# Side-chain substitutions in a minibinder against a Rieske domain-containing protein

The target was a Rieske domain-containing protein from Candidatus Marsarchaeota.

Target sequence: MCTFVRVCSIDELEVDSPFHFERDGRHYIIVRKPYGVFALDGICTHEYAELWRGFVTDDVVTCPLHLSQFNIRTGEVVTPPAEQPLRVYSVEIRGGEVWADLG

Starting binder sequence: GKEKKARELFKKMAGDGGLSEEEKEELAELLAELRVSEDDPEKKQEMFERIRDEFKEGSKSREQEKQAYKILIRKIRKLKQ

Structure prediction before any mutation:
């Protein structure tokens, strides 16, 4: 069952700047690229670092604590020490608004 | 020390002339050493976030900014080995 929620206006997203979104005590990052918008878990799977304080290069977000790297599109670990992927969430753009299926 | 040198290089980076390739390497090494010497995880994240913001403010293009991040990451990893 889809549980789409409104996250933000697309205009709030700067390309390659991880946007922090919090809902029900859970943290997410939203990443805008020229080719799409992606939603992922916002907490690094290694040591619970806050990914919105890191940065995005190419298709990768870099954790600001131990520099684990995750693919933005798939959530897969690209560079250790993380061993578990980030969950990725479906995103839809509806009338200039970003919606994500967080359920 | 290292913090003062890093601030001087950030100021130069933001100026019209920017940094030479050698100066970019020097800045990244200084920042990596400062970052690695910090033991508090929250402060490590804060330092990284501030460095990110400084690279963004001081770079003349998105490509230049991305190159600065990549050099810094490589330097941090090298020191951990």
């Amino acid at each position: 069952m889809c549980t789409f929620v409104r996250v933000c206006s697309i205009d709030e997203l700067e390309v390659d700047s991880p946007f922090h979104f919090e809902r029900d005590g859970r943290h997410y990052i939203i990443v805008r690229k020229p080719y799409g918008v992606f939603a992922l878990d916002g907490i690094c799977t290694h040591e619970y670092a806050e990914l919105w304080r890191g940065f995005v290069t190419d298709d990768v977000v870099t954790c600001p604590l131990h520099l684990s790297q995750f693919n933005i599109r798939t959530g897969e670990v690209v560079t250790p020490p993380a061993e578990q992927p980030l969950r990725v969430y479906s995103v839809e753009i509806r009338g200039g608004e970003v919606w994500a299926d967080l359920g | 020390g290292k913090e003062k040198k890093a601030r001087e290089l950030f100021k130069k980076m933001a100026g019209d002339g920017g940094l030479s390739e050698e100066e970019k390497e020097e800045l990244a090494e200084l920042l990596a050493e400062l970052r690695v010497s910090e033991d508090d995880p929250e402060k490590k994240q804060e330092m990284f976030e501030r460095i990110r913001d400084e690279f963004k403010e001081g770079s003349k293009s998105r490509e230049q900014e991305k190159q600065a991040y990549k050099i810094l990451i490589r330097k941090i990893r090298k020191l951990k080995q």

All structures were predicted, and every binding outcome was computed from them rather than measured.

(1) The first candidate carried R35→Y in helix 2 of the binder, where arginine had hydrogen-bonded to the backbone of target P64 and L65. Placed in the starting design, the substitution shifted predicted binding favorably, and this candidate became the baseline. Tyrosine kept those hydrogen bonds, while elsewhere binder Q45 settled against target R53 and binder R52 lost its bond to that residue's backbone. A rigid, uncharged donor may suit this nonpolar target loop better than a flexible cation.

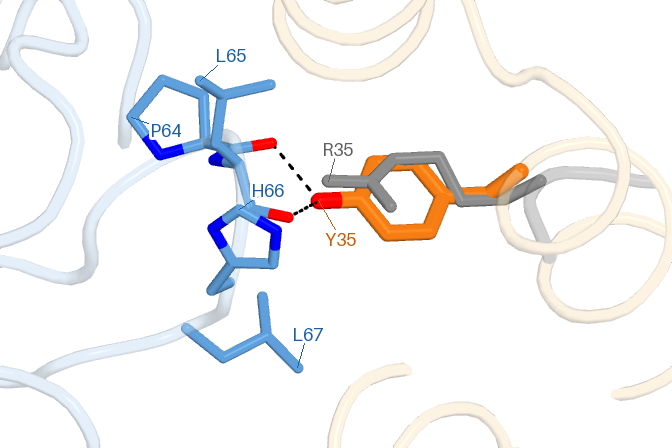
R35→Y beside target P64, L65, H66 and L67, with the old side chain in gray, the new one in orange and target residues in blue. Dashes in these pictures mark polar contacts in a single prediction; the text counts only contacts that most of the models share.

(2) E46→D shortened a helix 3 glutamate that had only grazed target R53. It left the design a stronger predicted binder and joined Y35 in the baseline. Aspartate formed a salt bridge with target R53, although binder K66 lost contact with target T57. The shorter side chain probably held its charge in a better place to meet the arginine.

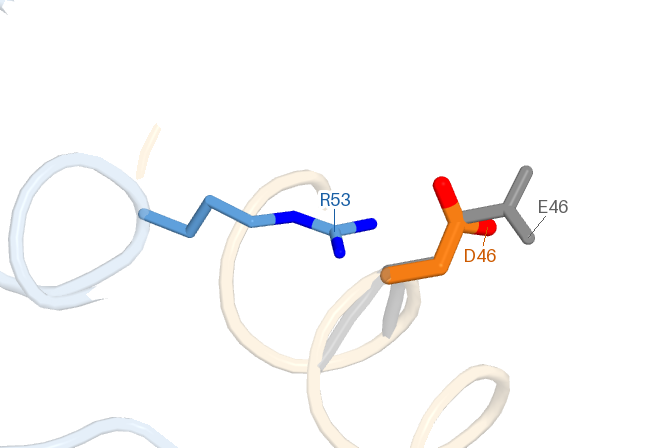
E46→D beside target R53.

(3) K56→R replaced a helix 3 lysine that had formed a salt bridge with target E14 and a hydrogen bond with target S17. This candidate was predicted to bind about as tightly as the baseline, and lysine stayed. Arginine kept the bond to S17 but traded the salt bridge for a hydrogen bond to the backbone of target D16, apparently an even exchange.

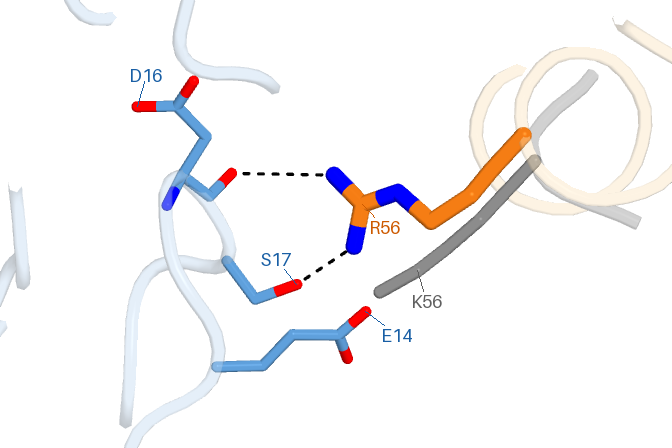
K56→R with target E14, D16 and S17.

(4) Y35→K put lysine in place of the tyrosine bonded to the backbone of target P64 and L65. Predicted affinity fell relative to the baseline, which was kept. Lysine reached the same backbone, but binder Q45 parted from target R53 and binder K56 from target S17. Hydrogen bonding alone therefore seemed not to account for the value of tyrosine, whose ring or neutrality may also have mattered.

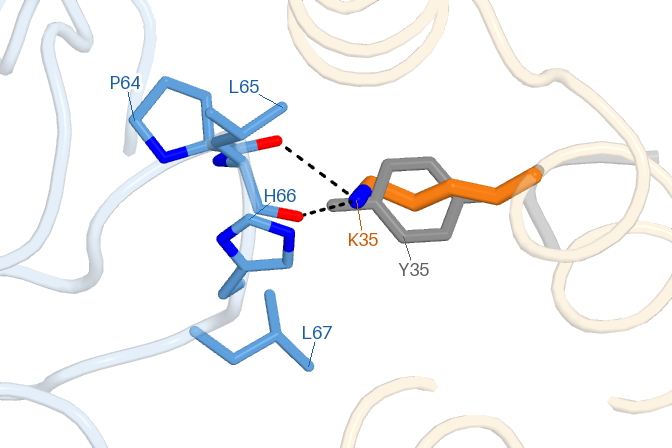
Y35→K beside the target segment from P64 to L67.

(5) This candidate combined D46→E and R52→L in helix 3 with R77→N in helix 4. Binder D46 had paired with target R53. Binder R52 had bonded to the backbone of target W52 and G54 and lain against R53 and F55, while binder R77 had bonded to target Q69 and the L67 backbone. Together the substitutions shifted predicted binding very unfavorably and were dropped. Leucine rested on target G54 and F55, but its side chain could donate no hydrogen bonds, and the new glutamate and asparagine scarcely reached the target. The loss of polar anchors was the likely cause, though their separate shares were unknown.

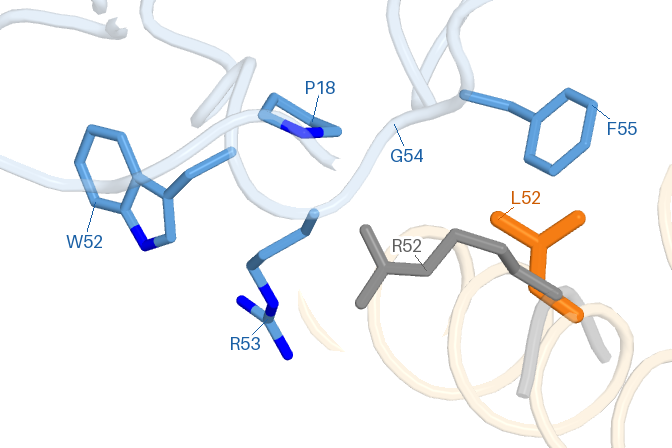
R52→L among target P18, W52, R53, G54 and F55.

(6) F48→R replaced the helix 3 phenylalanine that sat against target G54, F55, P64 and L67. It left the design a far weaker predicted binder, and phenylalanine was retained. The candidate could not be placed reliably on the target, so its contacts were unknown. Burying a charge in this largely nonpolar patch would presumably have been costly.

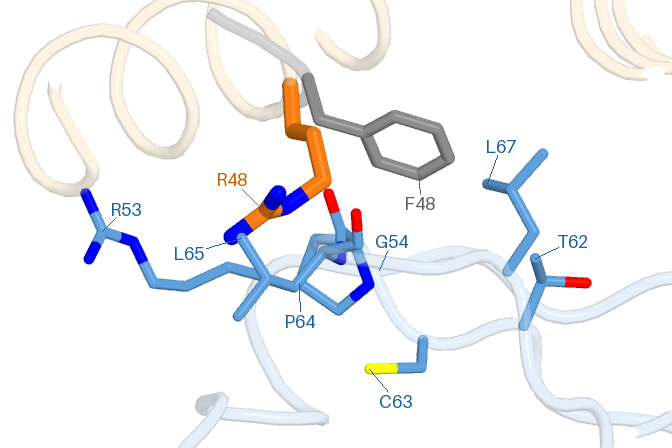
F48→R overlaid on the baseline pose, near target R53, G54, P64, L65 and L67.

(7) K80→L changed a lysine at the end of helix 4 that had just brushed target H66. The candidate was expected to bind about as tightly as the baseline and was not adopted. Leucine made no lasting contact with the target, suggesting that this position lay too near the edge of the site to matter much.

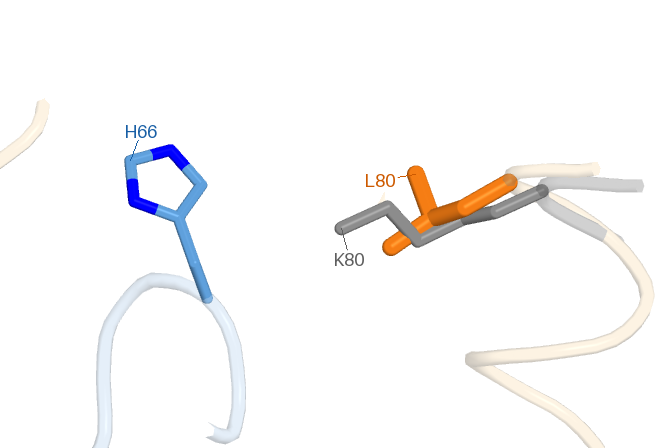
K80→L with target H66.

(8) K56→Y in helix 3 was combined with R62→Y and I76→Y in helix 4. Binder K56 had engaged target E14 and S17, binder R62 had paired with target D16 and bonded to the V56 backbone, and binder I76 had leaned on target L67. Predicted affinity fell steeply, and the baseline stood. No dependable model of the complex emerged, so contacts could not explain the result. Removing positive charges opposite an acidic target loop and adding bulky rings were both plausible causes.

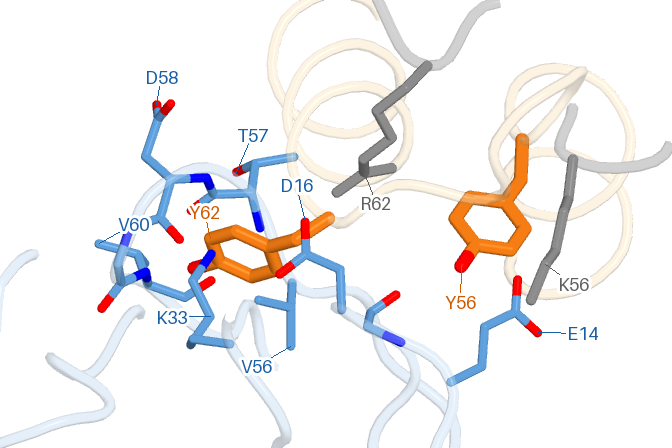
R62→Y and K56→Y overlaid on the baseline pose, near target E14, V15, D16, V56 and D58.

(9) Q45→M replaced a helix 3 glutamine that had lain against target A49, R53 and P64 and hydrogen-bonded to the backbone of target E50. In the baseline, it shifted modelled binding sharply for the worse and was rejected. Methionine touched target A49, P64 and L65 but lost the hydrogen bond and the R53 contact. The site appeared to need a polar amide, since covering a backbone group without bonding to it carries a cost.

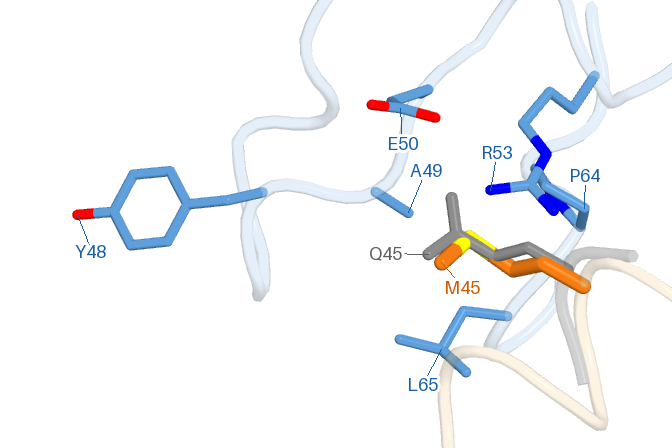
Q45→M among target A49, E50, R53, P64 and L65.

(10) G18→V, D46→E and Y69→F were made together. Binder G18 lay in a loop with no persistent target contact, binder D46 paired with target R53, and binder Y69 in helix 4 covered target F55 and T57. The set left the design an equally good binder in the prediction and was not carried forward. Valine found no steady partner, glutamate lost the salt bridge, and phenylalanine kept the tyrosine's contacts while adding target T62. Extra packing may have offset the lost ion pair, but the effects were not separated.

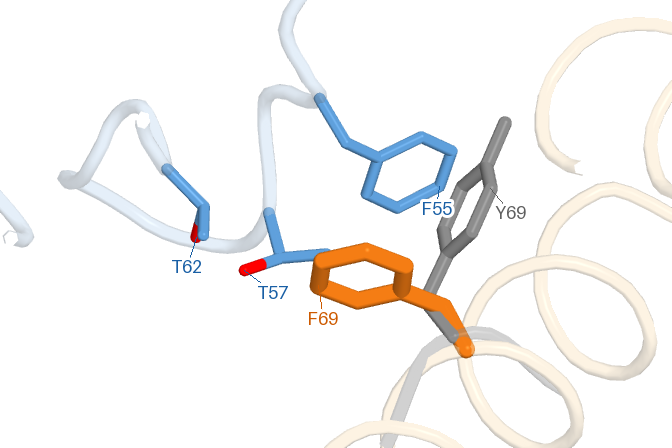
Y69→F against target F55, T57 and T62.

(11) I73→W enlarged a helix 4 residue that had rested on target F55. This candidate was predicted to bind far less tightly than the baseline and was set aside. Tryptophan lay on target L67 instead, binder R77 lost its bond to that residue's backbone, and binder Q45 left target R53. The large ring probably disturbed the fit of its neighbors.

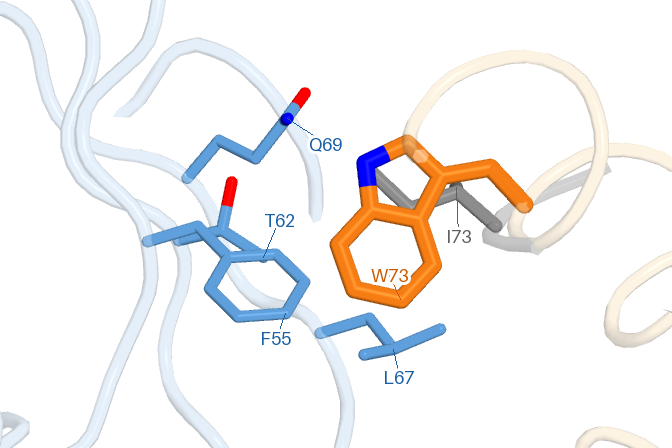
I73→W with target F55, T62, L67 and Q69.

(12) F48→W, E49→D and I73→E came together. Binder F48 had filled the patch around target F55 and P64, binder E49 in helix 3 had lain along target R53 in a salt bridge, and binder I73 had touched target F55. Computed affinity dropped greatly, leaving the baseline unchanged. Tryptophan bonded to the target P64 backbone but lost G54 and L67, aspartate kept the salt bridge without the packing, and glutamate bonded to target Q69. Binder Q45 also lost target A49 and P64. Disrupted packing along helix 3 may have outweighed the new hydrogen bonds, though no single substitution could be blamed.

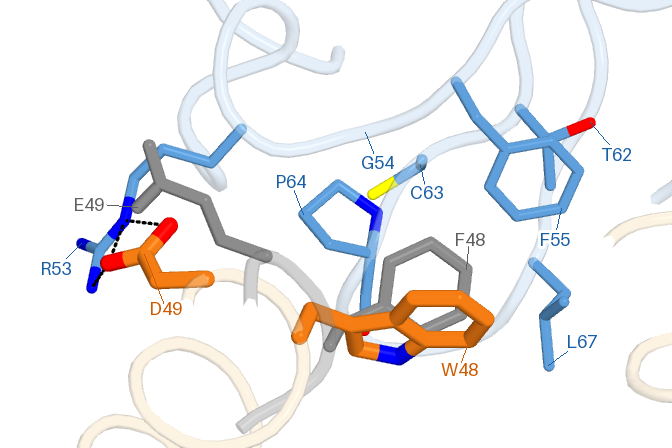
F48→W and E49→D near target R53, G54, F55, P64 and L67.

(13) F48→H put a smaller, more polar ring where phenylalanine met target G54, F55, P64 and L67. It shifted predicted binding unfavorably and was not kept. Histidine stayed on target G54 and P64 and bonded to the R53 backbone, but no longer covered F55 or L67. The new bond apparently did not repay the lost hydrophobic contact.

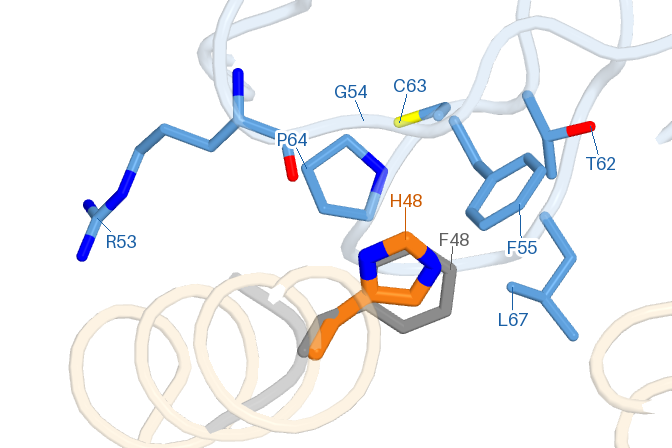
F48→H among target R53, G54, F55, P64 and L67.

(14) E49→T removed the glutamate that both lay along target R53 and paired with its charge. It left the design a weaker predicted binder, so glutamate remained. Threonine hydrogen-bonded to the backbone of target R53, but a short, neutral side chain seemed a poor replacement for the salt bridge and packing.

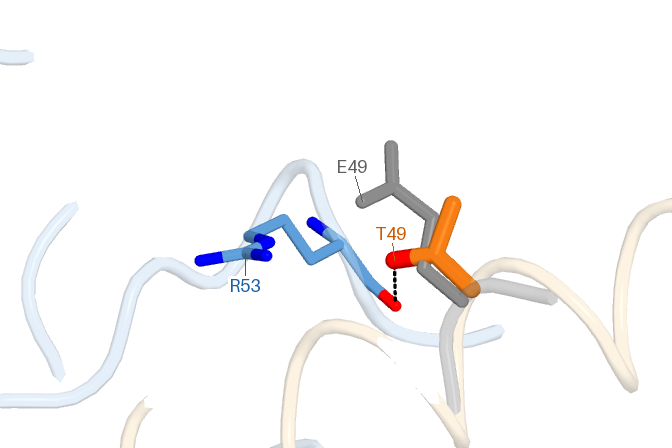
E49→T beside target R53.

(15) Y35→R restored the starting residue, now with binder D46 present, in place of the tyrosine bonded to target P64 and L65. The candidate was predicted to bind less tightly than the baseline, which kept tyrosine. Arginine made the same backbone bonds, so these did not explain the difference. As with lysine, the result suggested a preference for a neutral aromatic donor.

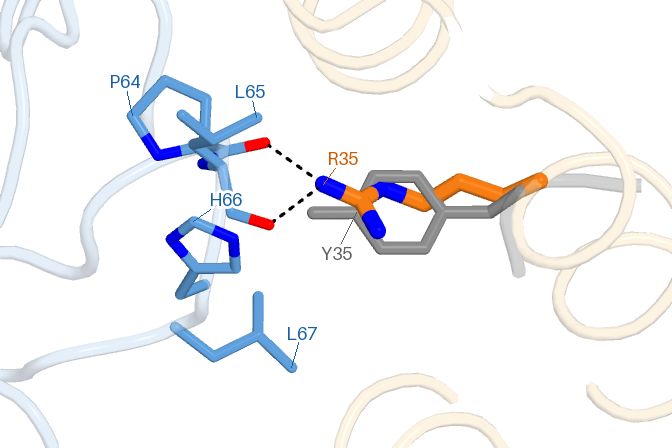
Y35→R beside target P64, L65, H66 and L67.

(16) E49→P placed proline within helix 3, where glutamate had formed its salt bridge with target R53. Predicted affinity fell far below that of the baseline, and the candidate was discarded. Proline still touched target R53 but could not pair with its charge. Binder F48 lost contact with target G54, and binder R52 no longer lay on target R53 and F55. Lacking a backbone NH, proline probably distorted the helix, which would explain why it cost more than threonine.

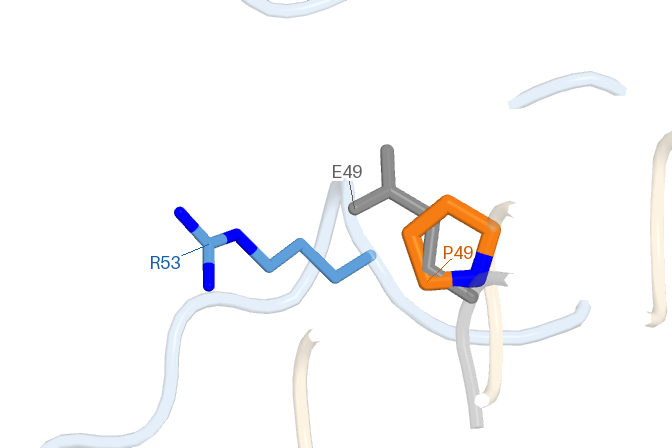
E49→P beside target R53.

(17) E65→Q, I73→E and K80→L were combined in helix 4. Binder E65 had made no persistent target contact, binder I73 had rested on target F55, and binder K80 had grazed target H66. The set shifted predicted binding favorably and became the baseline. Glutamate hydrogen-bonded to target Q69, while glutamine and leucine found no regular partners. Binder Y35, R62 and K66 gained packing against target L67, V15 and T57, respectively, and binder F48 lost target L67. The new bond and a small resettling of the interface may have helped. The credit could not be assigned, however, because K80→L alone had been neutral, E65→Q was never tried alone, and I73→E had also appeared in the much poorer candidate 12.

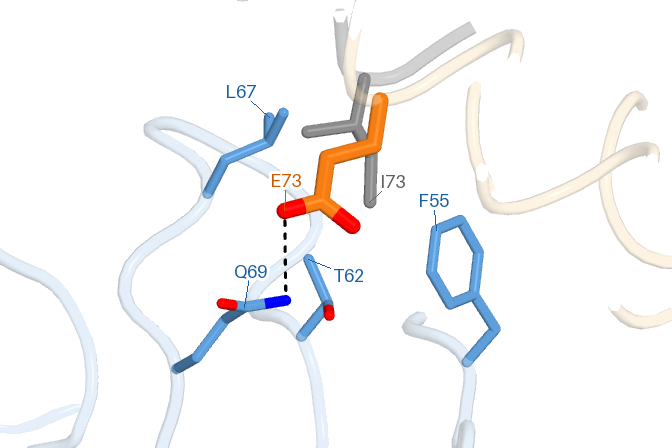
I73→E with target F55, T62, L67 and Q69.

Candidate 17 was the best of the series. It carried R35→Y, E46→D, E65→Q, I73→E and K80→L, its interface was modelled with confidence, and its predicted binding was far better than that of the starting design.

Final binder sequence: GKEKKARELFKKMAGDGGLSEEEKEELAELLAELYVSEDDPEKKQDMFERIRDEFKEGSKSREQQKQAYKILERKIRKLLQ

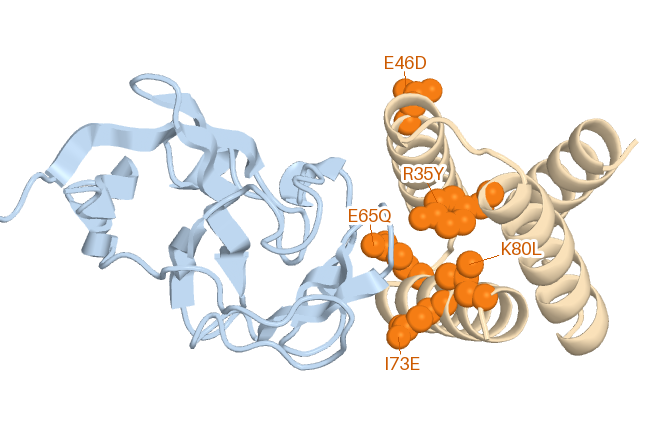
The whole final complex, with the target in pale blue, the binder in pale orange and the side chains that differ from the start as orange spheres.

The predictions favored a close-fitting nonpolar center surrounded by backbone hydrogen bonds and complementary charges. Helix 3 carried much of the interface, with binder F48 on target G54, F55 and P64, binder Q45 bonded to the target E50 backbone, and binder D46 and E49 paired with target R53. At binder position 35, tyrosine was preferred to either cation tried. Binder R52 and R77 held the target backbone, and binder K56 and R62 faced the acidic target loop around E14 and D16, although the case for these positive residues rested on combined substitutions. Binder position 56 also accepted arginine, position 69 kept an aromatic ring over target F55 and T57, and binder E73 reaching target Q69 was favored only as part of a set. The predictions argued against a charged or polar replacement for binder F48, loss of the amide at position 45, loss of the acid at position 49 (above all to proline), and the bulk of tryptophan at position 73.